This site on a bacterial MarR family transcriptional regulator poses a problem of mixed chemistry. Its helices present basic and small polar side chains, while the adjoining strands and loops expose methionine, leucine and stretches of backbone. A binder must accommodate charged, polar and nonpolar surface within one footprint. The binder here is a nanobody of 122 residues.

Target sequence: MKNAKQSRCVIGIKGQTPDPDYPVDIWFDSLKSVANVLSKENQELLKVIAEQQPQSVTELAALTGRAVSNVSRTLKTLGKYSLVEMQSTKTMLRPTVIHQEFLVVVNNDK

Starting nanobody sequence: QVQLVETGGGLVQPGGSLRLSCTASGYTFKDSLSNWVRQAPGKGLEWLSGIFDDGDFTYYVDSVKGRFTISRDNAKNTLYLQMNSLQPDDTAVYFCARHAGGSFEPEAMFYWGQGTQVTVSS

All structures and outcomes are computational predictions, untested by experiment. Numbering is sequential along each chain and follows no antibody scheme, and residues belong to the binder unless assigned to the target. Each variant is made from and compared with the parent sequence, the best design up to that point.

## Variant 1: E105D and M109S

The binder bearing E105D and M109S is predicted to stick to the target far worse than the starting sequence. In CDR3, E105 hydrogen-bonds to target S56 and T58 and rests against target M92, whereas M109 makes no persistent contact. The variant cannot be placed reliably on the target. Aspartate may be too short to reach those hydroxyl groups, but the effects of the two mutations cannot be separated. Neither is kept.

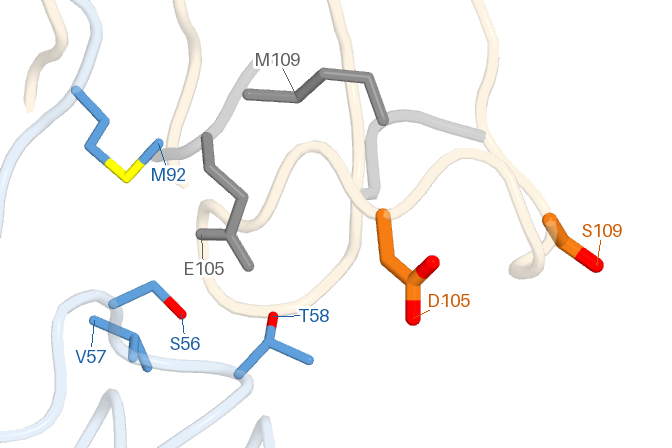
E105D and M109S are overlaid on the parent's pose near target S56, V57, T58 and M92, with old side chains gray, new ones orange and target residues blue. In every panel, a dashed line is a polar contact in that particular model; the discussion ignores those that don't recur across predictions.

## Variant 2: D53T

The D53T variant's modelled grip is far looser than before. D53 in CDR2 forms a salt bridge with target K76, and with neutral threonine no dependable binding arrangement emerges. The charge appears to matter even though D54 and D56 engage the same lysine. D53 stays.

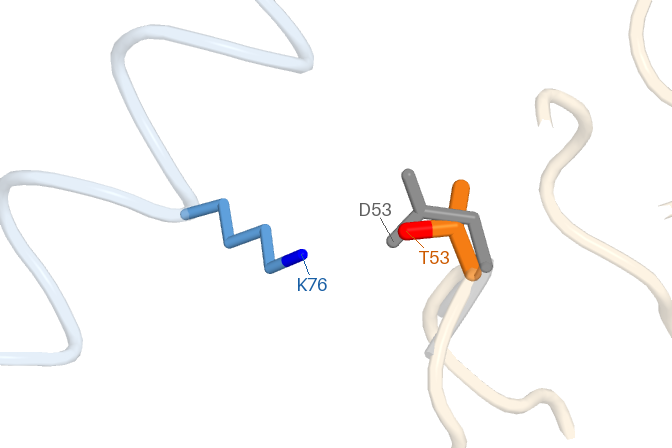
D53T is overlaid on the parent's pose beside target K76.

## Variant 3: F52W

In silico, the F52W variant's affinity improves over the parent sequence. Both aromatic side chains lie against target K76 from CDR2, although F57 loses its contact with that lysine in the variant. The larger indole plausibly covers more of the lysine's aliphatic stem. F52W is carried forward.

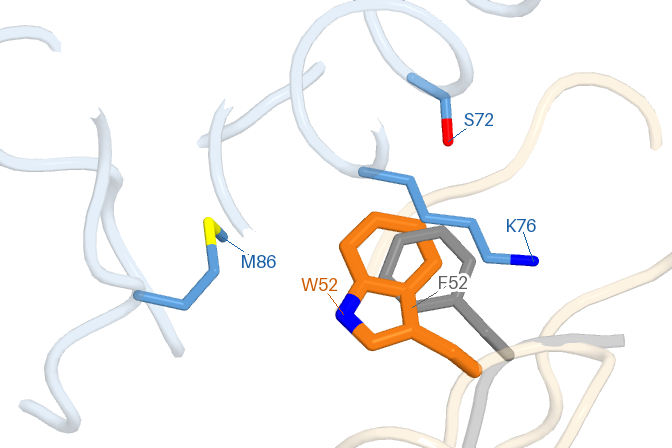
F52W is shown with target S72, K76 and M86.

## Variant 4: H99D

The computed interaction of the H99D variant gains strength over the parent sequence. H99 in CDR3 touches target V68, while D99 has no lasting target contact. Elsewhere, W52 gains contact with target R73, D53 forms a salt bridge to that arginine, and F57 returns to target K76. S103 loses its hydrogen bond to target T58, and E105 its contacts with target S56. The benefit therefore seems indirect, perhaps arising from better seating of CDR2 or added negative charge near a basic helix. H99D joins F52W in the parent sequence.

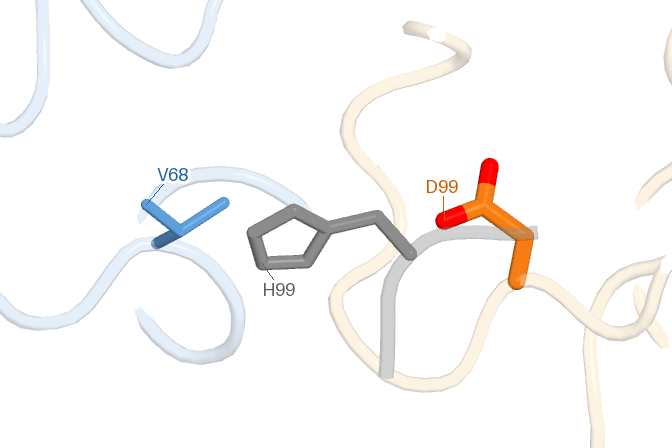
H99D is shown with target V68.

## Variant 5: E105Q

Variant E105Q shows essentially no change in predicted affinity. E105 hydrogen-bonds to both the side chain and backbone of target T58, and glutamine keeps only the side-chain bond. G101 gains a backbone hydrogen bond with target S69, while S103 leaves target V57. Reach and hydrogen bonding may thus matter more than charge at position 105. The parent sequence is retained.

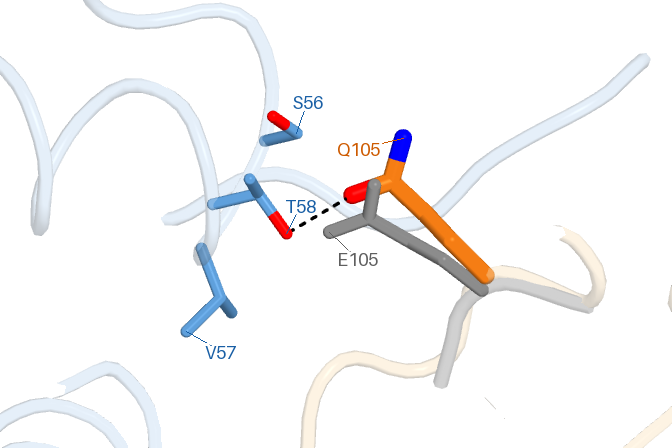
E105Q is shown with target S56, V57 and T58.

## Variant 6: S103K

With S103K in place, the binder is expected to bind far more loosely. S103 in CDR3 sits against target V57, whereas the lysine contacts target V68 instead. A long, charged side chain probably fits poorly between these nonpolar residues. Serine is kept.

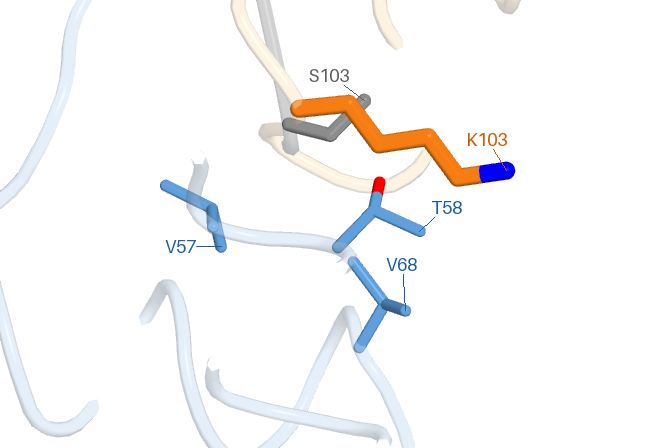
S103K is shown with target V57, T58 and V68.

## Variant 7: D56R

The binder bearing D56R is predicted to adhere far worse than the parent sequence. In the parent, D56 in CDR2 pairs with target K80, but arginine finds no stable partner. The contacts of F57, V61 and S103 with target G79, K90 and V57, respectively, also disappear, though E105 regains its hydrogen bond to target S56. Charge reversal likely replaces attraction with repulsion beside the target's lysines. D56 stays.

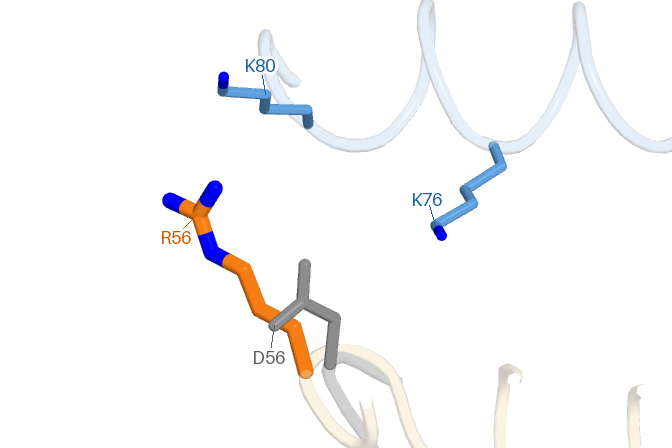
D56R is shown with target K76 and K80.

## Variant 8: W52E and Y59T

With W52E and Y59T, the modelled grip is far looser than before. In the parent's CDR2, W52 lies across target S72, R73 and K76, and Y59 covers target M86 and L93. The variant has no trustworthy placement. Removing aromatic surface from both patches is a likely cause, although this pair does not apportion the loss. Both mutations are dropped.

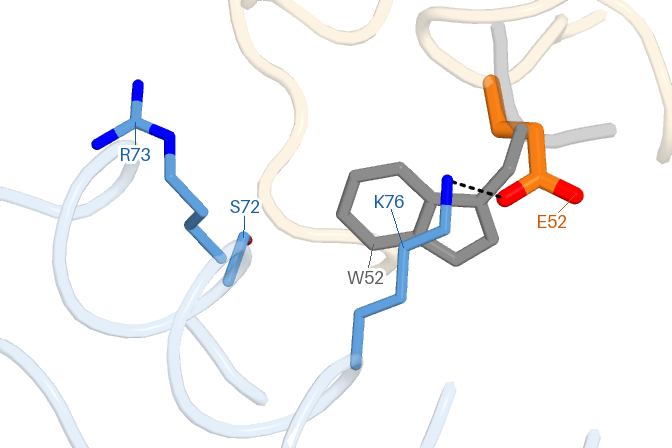
W52E is shown with target S72, R73 and K76.

## Variant 9: L33T

In silico, the L33T variant's affinity is about on par with the parent sequence. L33 in CDR1 only grazes target R73, and threonine makes no consistent contact. This marginal interaction appears to contribute little, and the parent sequence is unchanged.

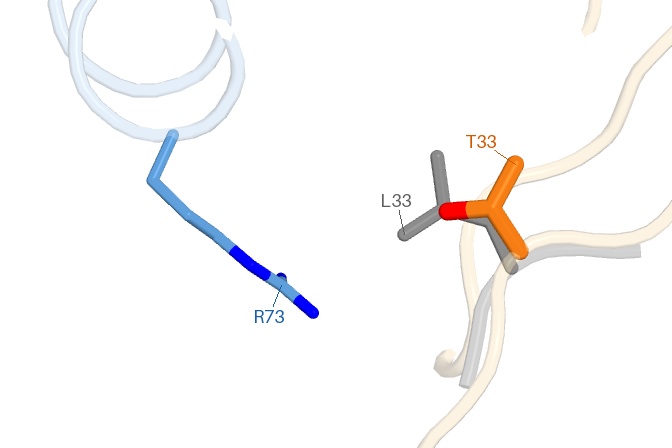
L33T is shown with target R73.

## Variant 10: Y59I

The computed interaction of the Y59I variant loses much strength against the parent sequence. Isoleucine still contacts target M86 and L93. However, V61 moves from target K90 to target S88, D62 loses its hydrogen bond to that serine, and S103 leaves target V57. Hydrophobicity alone seems insufficient, perhaps because a short, branched side chain cannot reproduce the reach and flat face of tyrosine. Y59 stays.

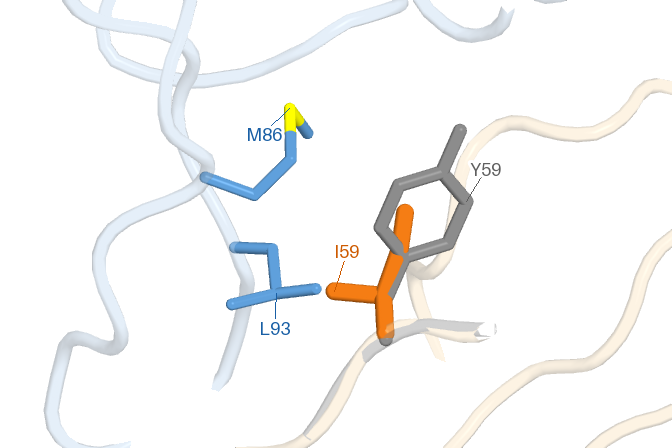
Y59I is shown with target M86 and L93, with the parent binder overlaid on the variant's pose.

## Variant 11: S103D

Variant S103D shows a large loss in predicted affinity. Aspartate gives up the serine's contact with target V57 and establishes no steady replacement. The binder shifts, losing the salt bridge from D56 to target K80 and the hydrogen bond from E105 to the backbone of target T58. Since both charges fare badly, position 103 probably needs a small, neutral residue. Serine is again kept.

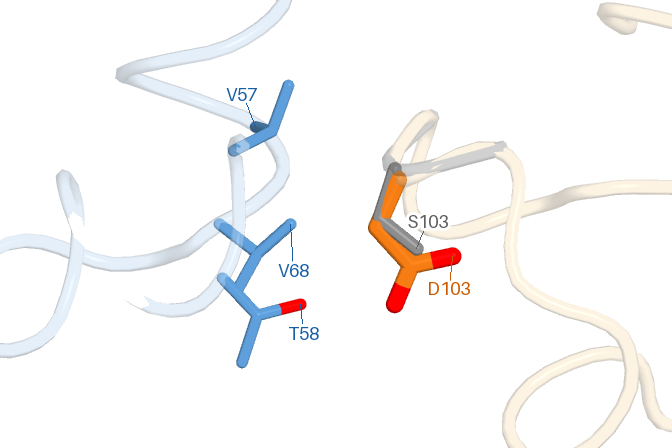
S103D is shown with target V57, T58 and V68.

## Variant 12: W52Y and F57S

With W52Y and F57S in CDR2, the binder is expected to bind more loosely. Tyrosine hydrogen-bonds to target S72 and still meets target K76, but lacks the tryptophan's contact with target R73. F57 spans target K76, G79 and K80, of which serine reaches only the first. D56 loses its salt bridge to target K80, while E105 gains a hydrogen bond to target S56. The added hydrogen bonds apparently do not offset the lost contacts, though neither mutation is tested alone. Neither is kept.

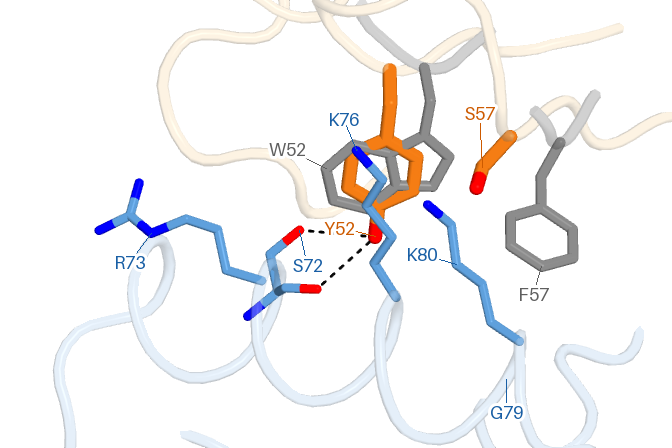
W52Y and F57S are shown with target S72, R73, K76, G79 and K80.

## Variant 13: D54S

The binder bearing D54S is predicted to stick less well than the parent sequence. The salt bridge from this CDR2 position to target K76 dwindles to a glancing contact. D56 picks up the lysine and E105 bonds to target S56, but these changes seem not to compensate for the missing carboxylate. D54 stays.

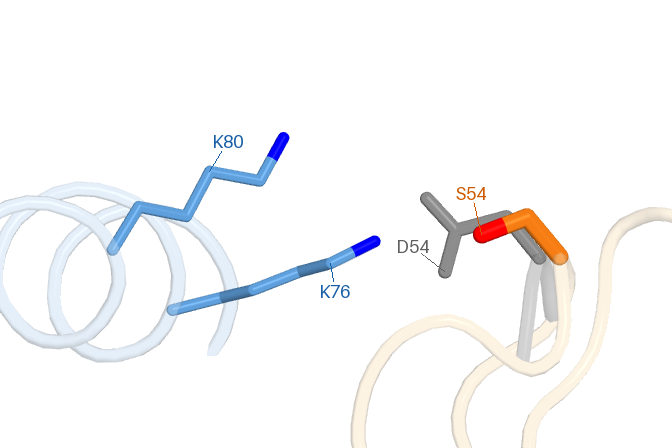
D54S is shown with target K76 and K80.

## Variant 14: L33W

The L33W variant's modelled grip is looser than before. Tryptophan presses against target R73, which leucine only brushes, but W52 loses its own contact with that arginine. The two indoles may compete for one surface, so that the new contact displaces a more useful one. L33 is retained.

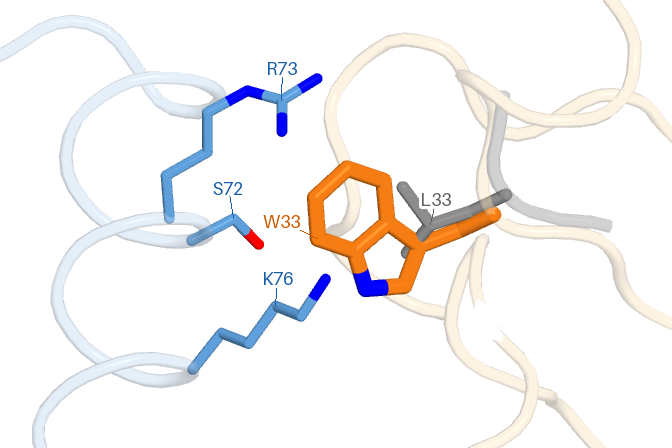
L33W is shown with target S72, R73 and K76.

## Variant 15: W52E

In silico, the W52E variant's affinity declines sharply relative to the parent sequence. Without the indole against target S72, R73 and K76, no reliable complex is obtained, so W52E is damaging even without Y59T. Despite the nearby positive charges, this position appears to need broad aromatic contact more than another acid. W52 stays.

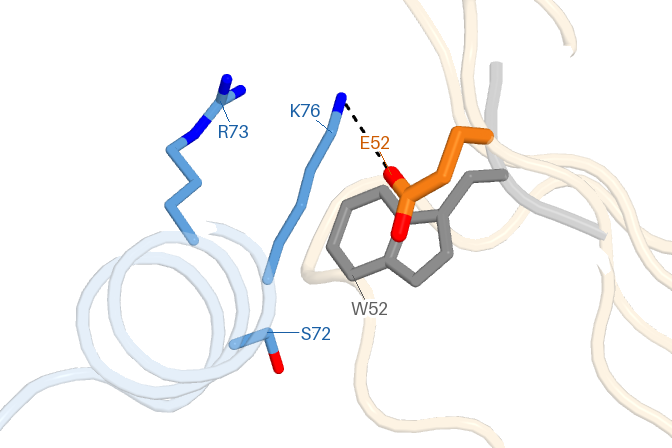
W52E is shown with target S72, R73 and K76.

## Variant 16: A100Q

The computed interaction of the A100Q variant keeps roughly the strength of the parent sequence. Neither residue at this CDR3 position engages the target persistently, which probably explains the tolerance. The mutation is not carried forward.

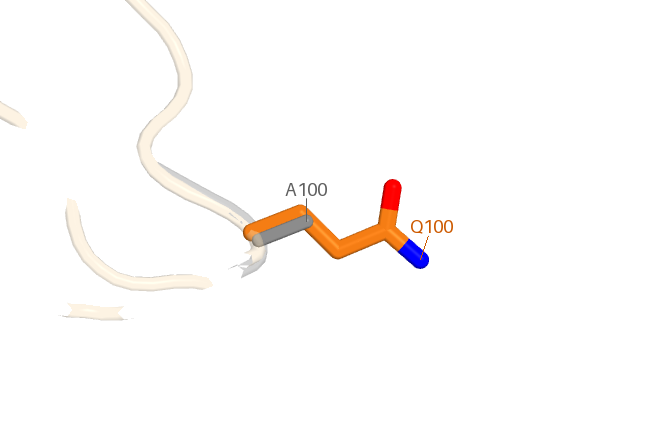
A100Q is shown, with no target residue close enough to be drawn.

## Variant 17: F57T and P106I

The variant with F57T and P106I shows a gain in predicted affinity. T57 keeps contact with target K76 but relinquishes target G79 and K80. In CDR3, P106 has no steady partner, whereas I106 lies against target T91 and forms a backbone-to-backbone hydrogen bond with it. Framework W47 gains a similar bond with target K90 and a contact with target S88, and V61 moves from that lysine to that serine. D53 loses its salt bridge to target K76, and D62 its hydrogen bond to target S88.

Unlike proline, isoleucine has a backbone NH, which may help the binder pair with this target loop. Neither mutation is isolated, however, so the gain belongs to the pair. Both enter the parent sequence.

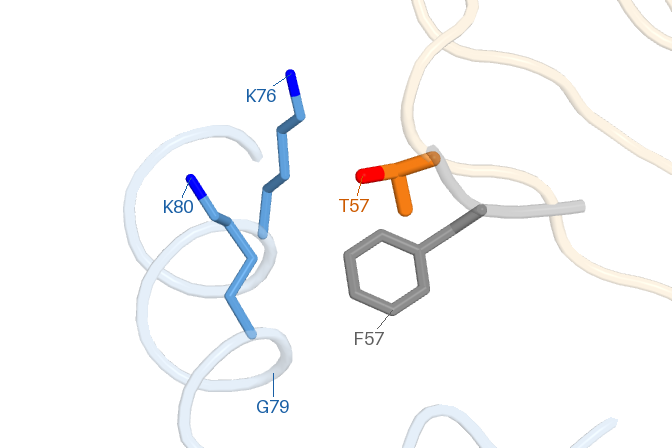
F57T is shown with target K76, G79 and K80.

## Variant 18: W52F and I106P

With W52F and I106P, the binder is expected to bind far more loosely. Phenylalanine retains target K76 but loses target S72 and R73, and proline merely skims target T91, without the backbone bond. W47 loses its contacts with target S88, K90 and T91, although D62 and G101 gain hydrogen bonds to target S88 and S69, respectively. The result is consistent with weakening at both helix and loop, but the share of each reversion is unknown. Neither is kept.

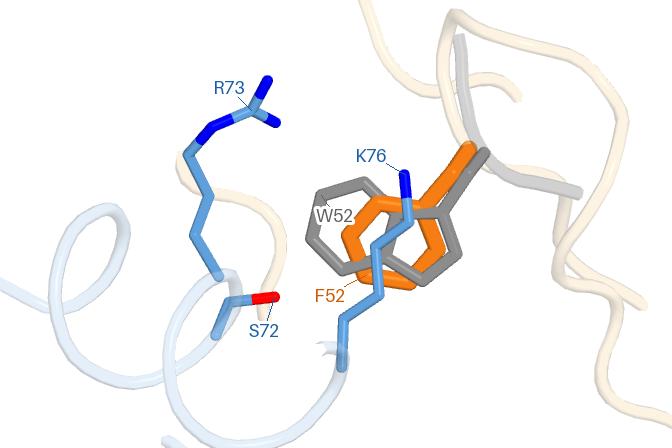
W52F is shown with target S72, R73 and K76.

## What the target favors

The best design is variant 17, which carries F52W, F57T, H99D and P106I. It is predicted to bind far better than the starting sequence, with a confidently modelled interface.

Final sequence: QVQLVETGGGLVQPGGSLRLSCTASGYTFKDSLSNWVRQAPGKGLEWLSGIWDDGDTTYYVDSVKGRFTISRDNAKNTLYLQMNSLQPDDTAVYFCARDAGGSFEIEAMFYWGQGTQVTVSS

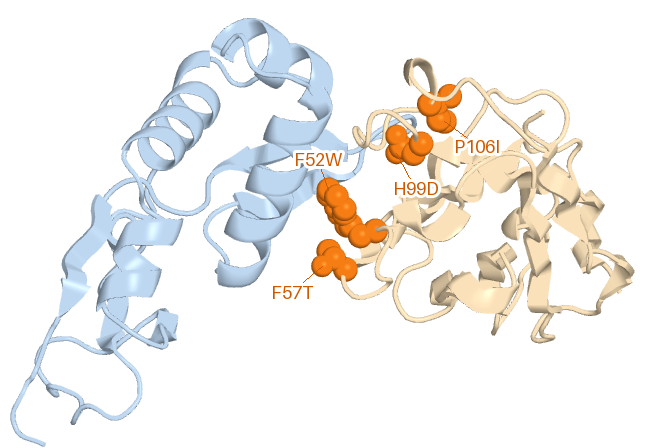
The final complex is shown with the target pale blue, the binder pale orange and the side chains that differ from the start as orange spheres.

Against the target's basic helix, the predictions favor a large aromatic residue accompanied by acids. W52 covers target S72, R73 and K76, D53 pairs with target R73, and D54 and D56 pair with target K76. Threonine is accommodated at position 57, at least alongside I106. Over target M86 and L93, tyrosine at position 59 is strongly preferred to isoleucine.

Along the target's strand and loop, the favored design uses backbone hydrogen bonds from F104, I106 and W47 to target L93, T91 and K90, respectively. It also places a small, neutral S103 against target V57 and a long polar side chain at position 105 against target T58, where glutamate and glutamine perform similarly. Aspartate is preferred to histidine at position 99, apparently for indirect reasons.

The predictions disfavor removing or reversing the CDR2 negative charges, replacing W52 with an acid, placing either charge at position 103 and crowding position 33 with tryptophan. Proline at position 106 is probably also best avoided, although that evidence comes only from paired mutations.